# Nanobody mutations at a strand-and-loop site on a peptidase domain

This site on a Peptidase S24/S26A/S26B/S26C domain-containing protein posed a problem of mixed chemistry. Its strands carried aliphatic and aromatic side chains, with charged residues and flexible loops close by. A binder had to cover the greasy surface without burying polar groups that lacked a partner.

Target sequence: MRLQLPLFAVAVHGPSMAPTLRTGDALVVHRTRRVRTGDVVVATFRSRPGLLVVKRALREQDGGWWIQGDNEFVTDDSRAFGVADVLGRVVFRYWPRPGKLG

Starting nanobody (VHH, 117 residues): QLQLVESGGGLVQAGGSMRLSCAASGSIIGSFMGWHRQAPGKQRELVAAIFGEVANYDDSVKGRFTISRDNTKNTVYLQMNSLKVEDTAVYYCARWDVYPDDLKLYWGQGTQVTVSS

All structures and outcomes described here came from computation, and none was measured in an experiment. Numbering runs sequentially along each chain and follows no antibody scheme. Residues belong to the binder unless marked as the target's. In each round, a script applied mutations to the working design, meaning the best variant so far.

## CDR2 and the target's aromatic strand

Round 1 made N56H in CDR2, and the prediction was that the mutant would outperform the starting design as a binder. N56 had hydrogen-bonded to target Y94 and rested against target W95. Histidine kept both interactions and also packed against target Y94, plausibly because its ring offered a flat face as well as polar nitrogens. Elsewhere, F51 reached target Y94, and Y99 lost a hydrogen bond to target R2. N56H was carried forward.

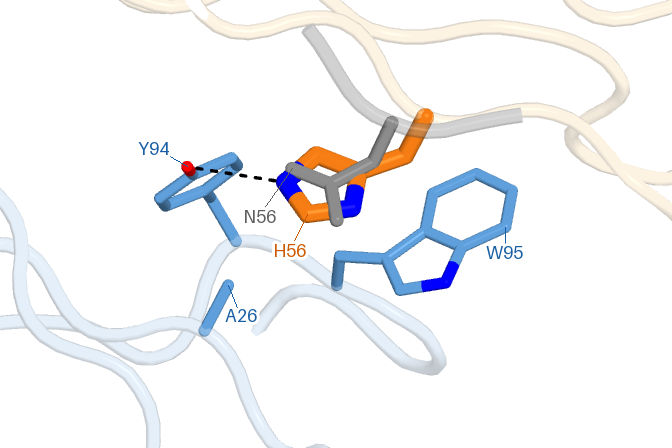
N56H is shown with the old side chain in gray, the new one in orange, and target A26, Y94 and W95 in blue. Dashes in these pictures mark polar contacts in a single prediction; some don't hold up in repeat predictions, and the text doesn't count them.

## CDR3 and its neighboring loops

Round 2 combined D58M+W96M+Y99M. Put simply, the set was predicted to make the binder stick less tightly, and it was dropped. In CDR3, W96 had lain against target F92 and P98, and Y99 against target L3, while D58 in CDR2 only grazed target W95. The mutant could not be placed reliably on the target. Trading two rings for flexible chains may have cost packing, but no mutation could be blamed individually.

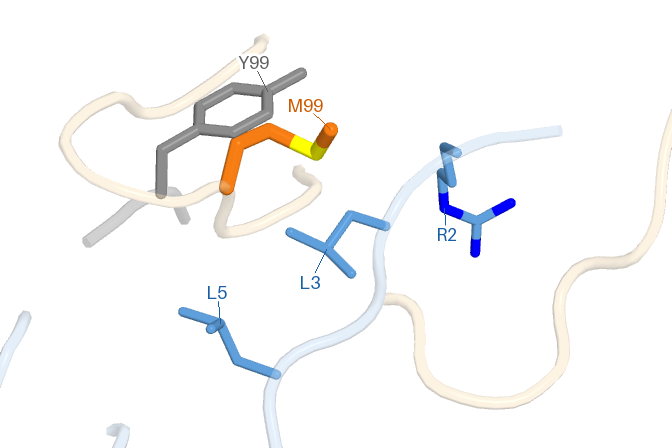
Y99M is shown with target R2, L3 and L5.

In round 3, D97L in CDR3 likely left complex formation unaffected, according to the prediction. Neither aspartate nor leucine made lasting contact with the target, which may explain why removing the charge mattered so little. The working design kept D97.

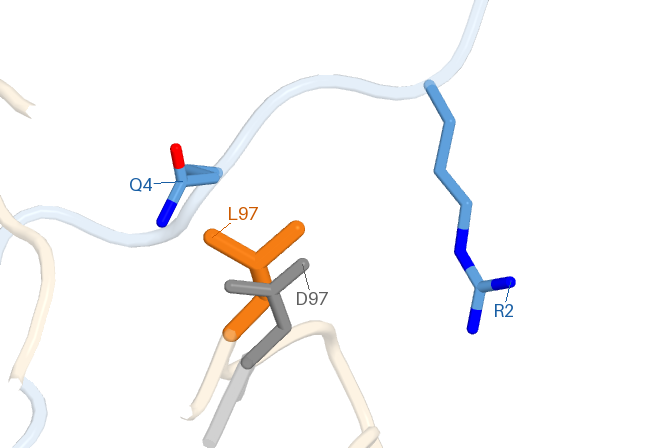
D97L is shown with target R2 and Q4.

## CDR1 and the edges of the interface

In round 4, S31M in CDR1 appeared to have no effect on modelled binding. Serine had no stable partner on the target, and the longer, greasier methionine found none either. The mutation was not kept.

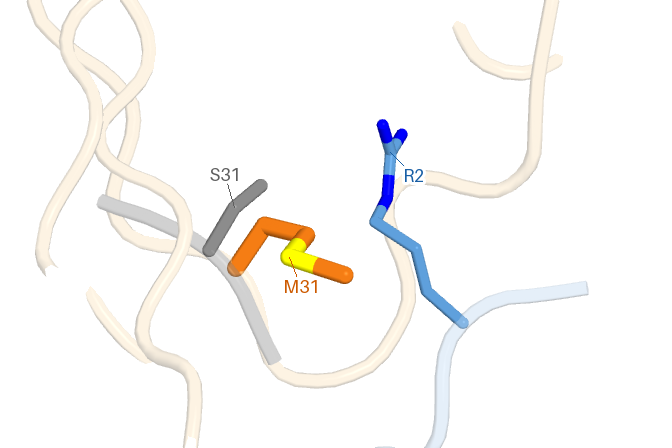
S31M is shown with target R2.

Round 5 tried I28Q+I29L+D58Y, which by prediction probably left the binder holding the target less tightly. In CDR1, I28 had made no consistent contact and I29 had only brushed target Q4, much as D58 brushed target W95. These marginal contacts did not explain the loss, and the mutant's placement was too uncertain to help. The working design stayed as it was.

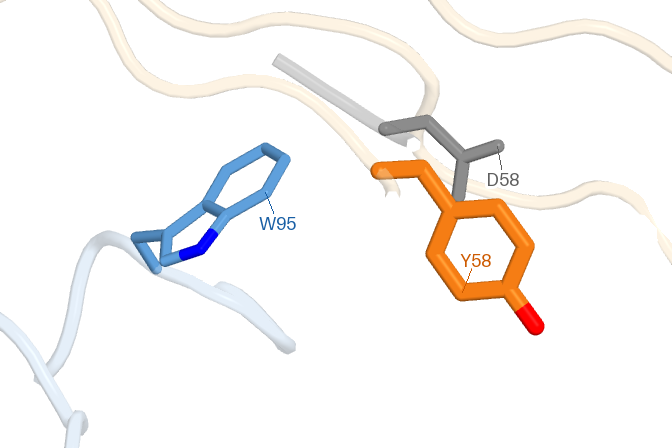
D58Y is shown with target W95.

Round 6 introduced I29W+D97E+Y99G across CDR1 and CDR3. With these made, the working design was expected to remain the better binder, so it was retained. Glycine removed the ring that had packed on target L3 and may have loosened CDR3, while tryptophan added bulk near target Q4. Without a dependable model of the complex, both explanations stayed tentative.

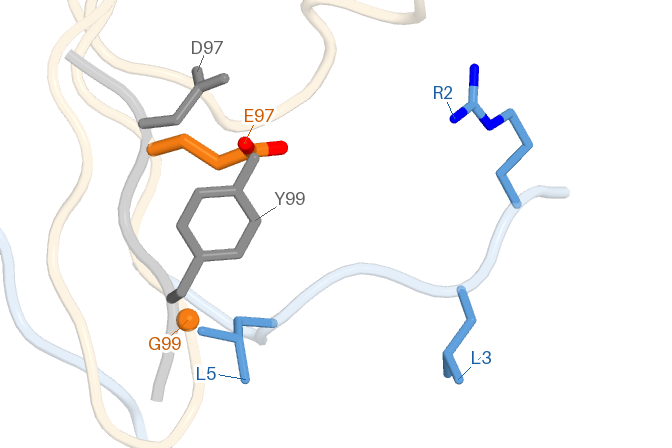
Y99G and D97E are shown with target R2, L3 and L5.

## The central hydrophobic patch

Round 7 made F51I+D58A in CDR2. In plain terms, the pair weakened predicted binding, and it was discarded. F51 had spanned target F8, A9 and Y94, a reach that the shorter, branched isoleucine might not have matched. However, no trustworthy pose emerged, and the loss of D58 beside target W95 could also have contributed.

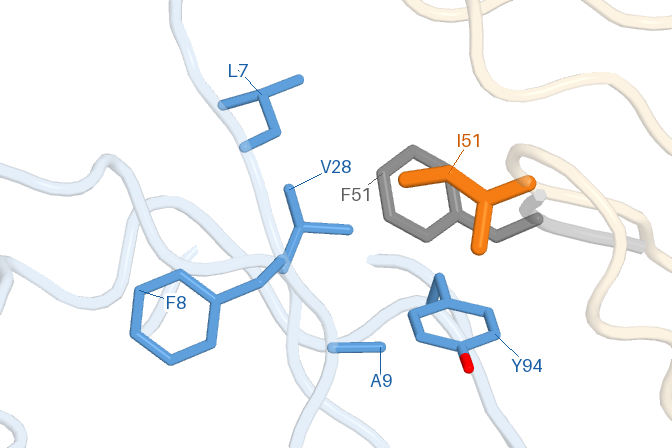
F51I is shown with target L7, F8, A9, V28 and Y94.

In round 8, F32V+G52D likely favored complex formation, and by a large computed margin. V32 in CDR1 still packed against target F92 and Y94, as phenylalanine had, while D52 in CDR2 made glancing contact with target F8 and A9. V54 gained a backbone hydrogen bond to target Y94, and H56 gave up its own bond to that residue while reaching target A26. A smaller side chain at 32 may have let the binder settle better against the target's rings, although neither mutation was tested alone. Both entered the working design.

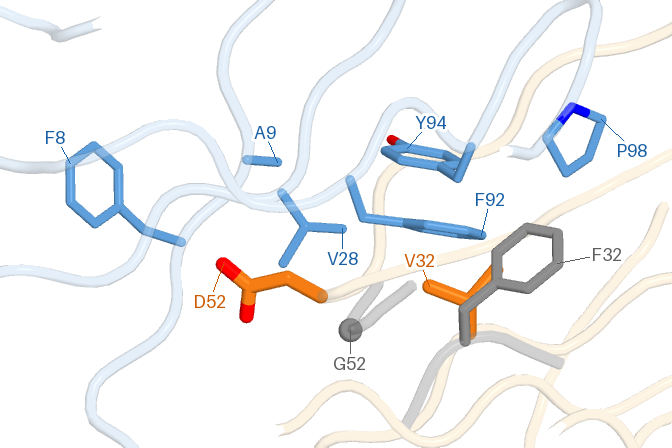
F32V and G52D are shown with target F8, A9, V28, F92, Y94 and P98.

## CDR3 and the target's C-terminal strand and loop

In round 9, D52G+D102S+L103F appeared to improve modelled binding. Restoring G52 gave up only the faint contacts with target F8 and A9. In CDR3, D102 had scarcely met target K100, whereas S102 formed a backbone hydrogen bond to it, as did Y99. F103 kept leucine's packing on target F92 and K100 and extended it to target G99. A small polar residue beside a broad ring may have fitted this loop more closely, though the credit could not be divided. All three mutations were carried forward.

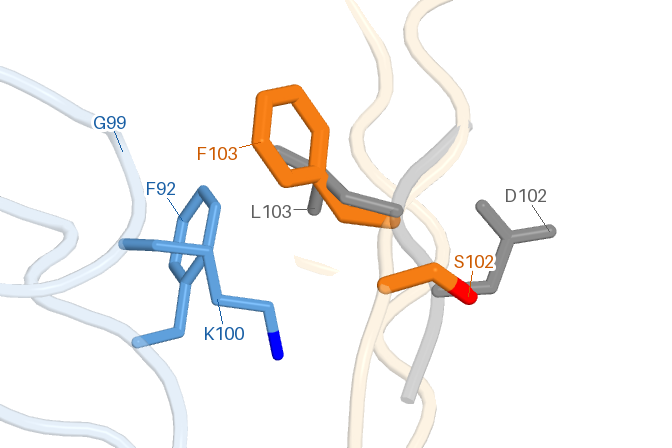
L103F and D102S are shown with target F92, G99 and K100.

Round 10 tested G30F+V98F, which probably left the binder far weaker, judging by the prediction. G30 in CDR1 had skimmed target Q4 and L7, and F30 packed against target P6 and L7. F98 added target V28 to valine's contacts with target V91 and F92. Yet Y99 lost its backbone bond to target K100, and P100 lost both its packing on target L5 and its backbone bond to target R89. The added bulk seemed to have displaced CDR3, and the pair was rejected.

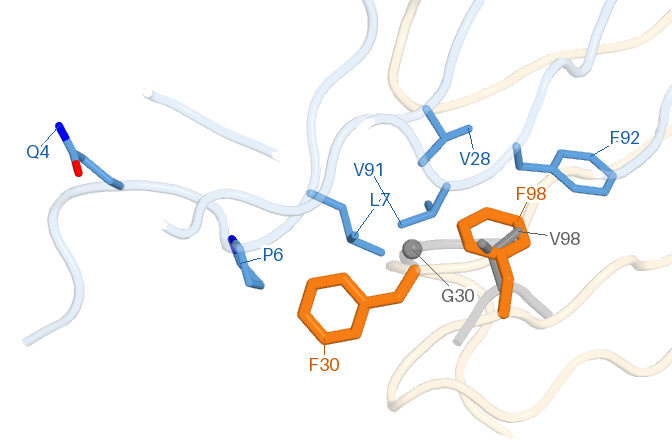
V98F and G30F are shown with target Q4, P6, L7, V28, V91 and F92.

Round 11 made Y57L+S102R, and the working design was predicted to remain much the better binder. Position 57 in CDR2 touched target W95 only lightly with either side chain. R102 made no lasting contact, and the backbone bonds from positions 99 and 102 to target K100 disappeared. The hydrogen bond to target Y94 also shifted from V54 back to H56. A long cation may have been unwelcome beside the target's lysine, or Y57 may have supported CDR2. Neither mutation was kept.

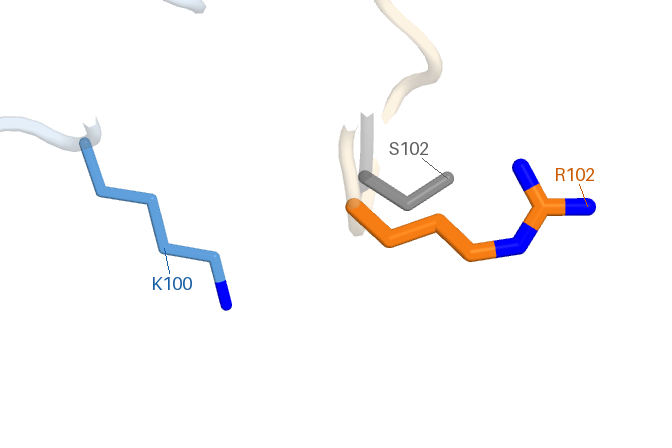
S102R is shown with target K100.

## Around target F92, Y94 and W95

Round 12 paired I29S+H56Y. Put simply, the binder was computed to stick far less tightly, and the pair was set aside. Serine lost the slight contact with target Q4, and the nanobody adopted a different pose. H56 had nestled against target A26, Y94 and W95, but Y56 lay against target H30, R89, V91 and F92, hydrogen-bonding to the first two. Tyrosine may have been too large for the original niche, although its effect was not isolated.

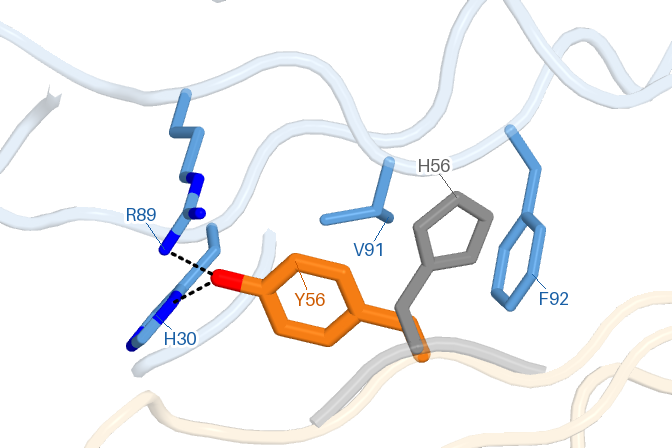
H56Y is shown with target H30, R89, V91 and F92, with the old binder laid onto the new pose.

In round 13, H56F+W96V+V98L likely disfavored complex formation, with a large predicted loss. The binding pose changed again. F56 moved to target A9, V10 and A11, and position 96 left target F92 and P98 for target V28 and Y94. L98 kept valine's partners, added target L3, L7 and V28, and bonded backbone to backbone with target L3. Losing the polar histidine, the broad tryptophan or both may have undone the original fit. The working design was unchanged.

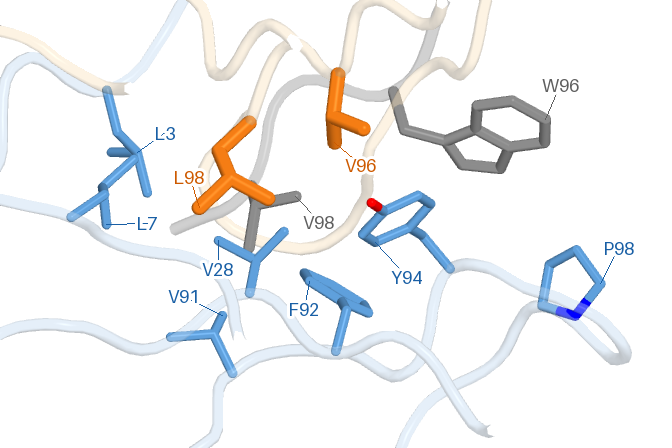
V98L and W96V are shown with target L3, L7, V28, V91, F92, Y94 and P98.

In round 14, S27T+A49V+I50V appeared to leave predicted binding about the same. T27 in CDR1 just reached target Q4. In CDR2, V49 added target Y94 to alanine's packing on target W95, while position 50 lost its light touch on target Y94 and V54 lost its backbone bond there. Small gains and losses may have cancelled, and the set was not adopted.

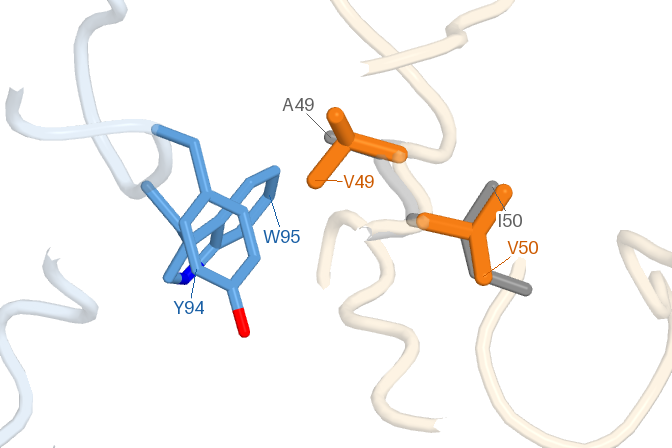
A49V and I50V are shown with target Y94 and W95.

## CDR1, CDR3 and the target's N-terminal segment

Round 15 tried G30N+Y99W, which in the prediction probably left the binder holding on just as tightly. N30 hydrogen-bonded to the backbone of target L3 and L5 and packed on target Q4 and L5. W99 made only fleeting contacts, and positions 99 and 102 both lost their bonds to target K100. V54 gained target A9, V98 lost target V91, and P100 exchanged target L5 for target H30. The new CDR1 contacts seemed to offset the losses in CDR3, and the working design was retained.

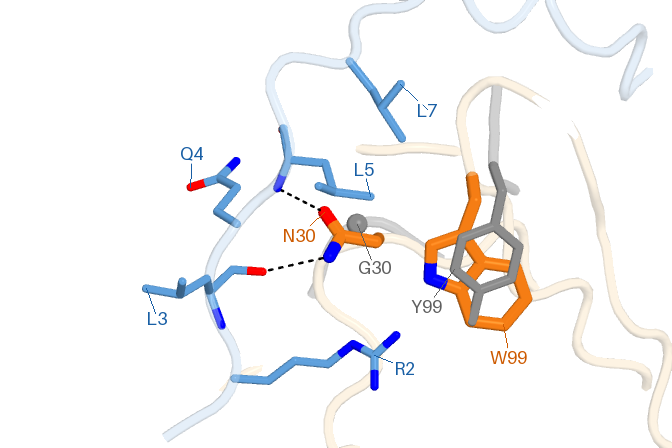
G30N and Y99W are shown with target R2, L3, Q4, L5 and L7.

Round 16 introduced I29Y+Y99N. With these made, the working design was expected to be the better binder by far. Y29 packed on target Q4, which isoleucine had only brushed, but N99 lost the bond to target K100 and found no other partner. P100 replaced V98 against target V91 and lost its backbone bond to target R89, while V54 lost its bond to target Y94. A ring at 99 may have helped to shape CDR3, though I29Y could have shared the blame. The pair was dropped.

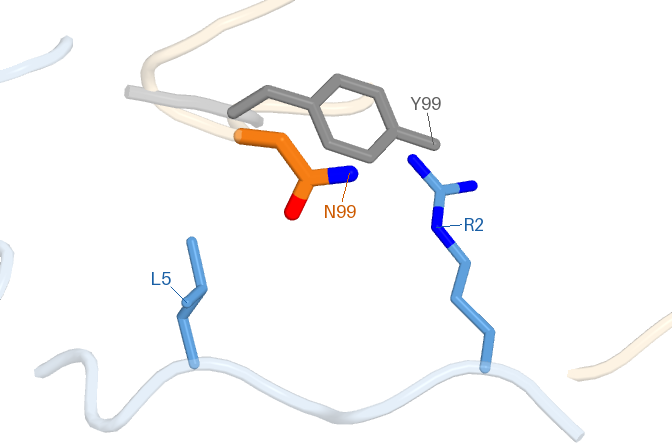
Y99N is shown with target R2 and L5.

## The whole interface

The best design overall came from round 9 and differed from the start by F32V+N56H+D102S+L103F. It was predicted to bind far better than the starting nanobody, and its interface was modelled with confidence.

Final sequence: QLQLVESGGGLVQAGGSMRLSCAASGSIIGSVMGWHRQAPGKQRELVAAIFGEVAHYDDSVKGRFTISRDNTKNTVYLQMNSLKVEDTAVYYCARWDVYPDSFKLYWGQGTQVTVSS

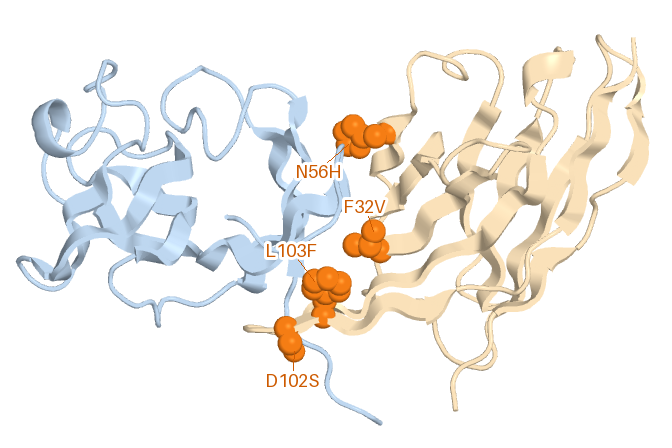
The final complex is shown with the target in pale blue, the binder in pale orange, and the side chains that differ from the start as orange spheres.

The predictions favored a closely fitted, mostly hydrophobic cover over target F92, Y94 and W95. It consisted of compact side chains at V32, A49 and V98, broad rings at F51, W96 and F103, and the framework leucine L46. At position 56, histidine's small polar ring was preferred to asparagine, the only gain traced to a single mutation.

Along the polar rim, the predictions favored a CDR3 that could make backbone hydrogen bonds to target R89 and K100, with a small serine at 102, an aromatic residue at 99, and D101 in a salt bridge with target R89. Positions 31 and 97 each tolerated a hydrophobic replacement without benefit.

The changes to avoid were all inferred from combined mutations: larger rings at 56, loss of the ring at 51, 96 or 99, phenylalanines at both 30 and 98, and arginine at 102. Added contacts did not improve predicted binding when they came with a changed pose or a loss of CDR3's backbone bonds.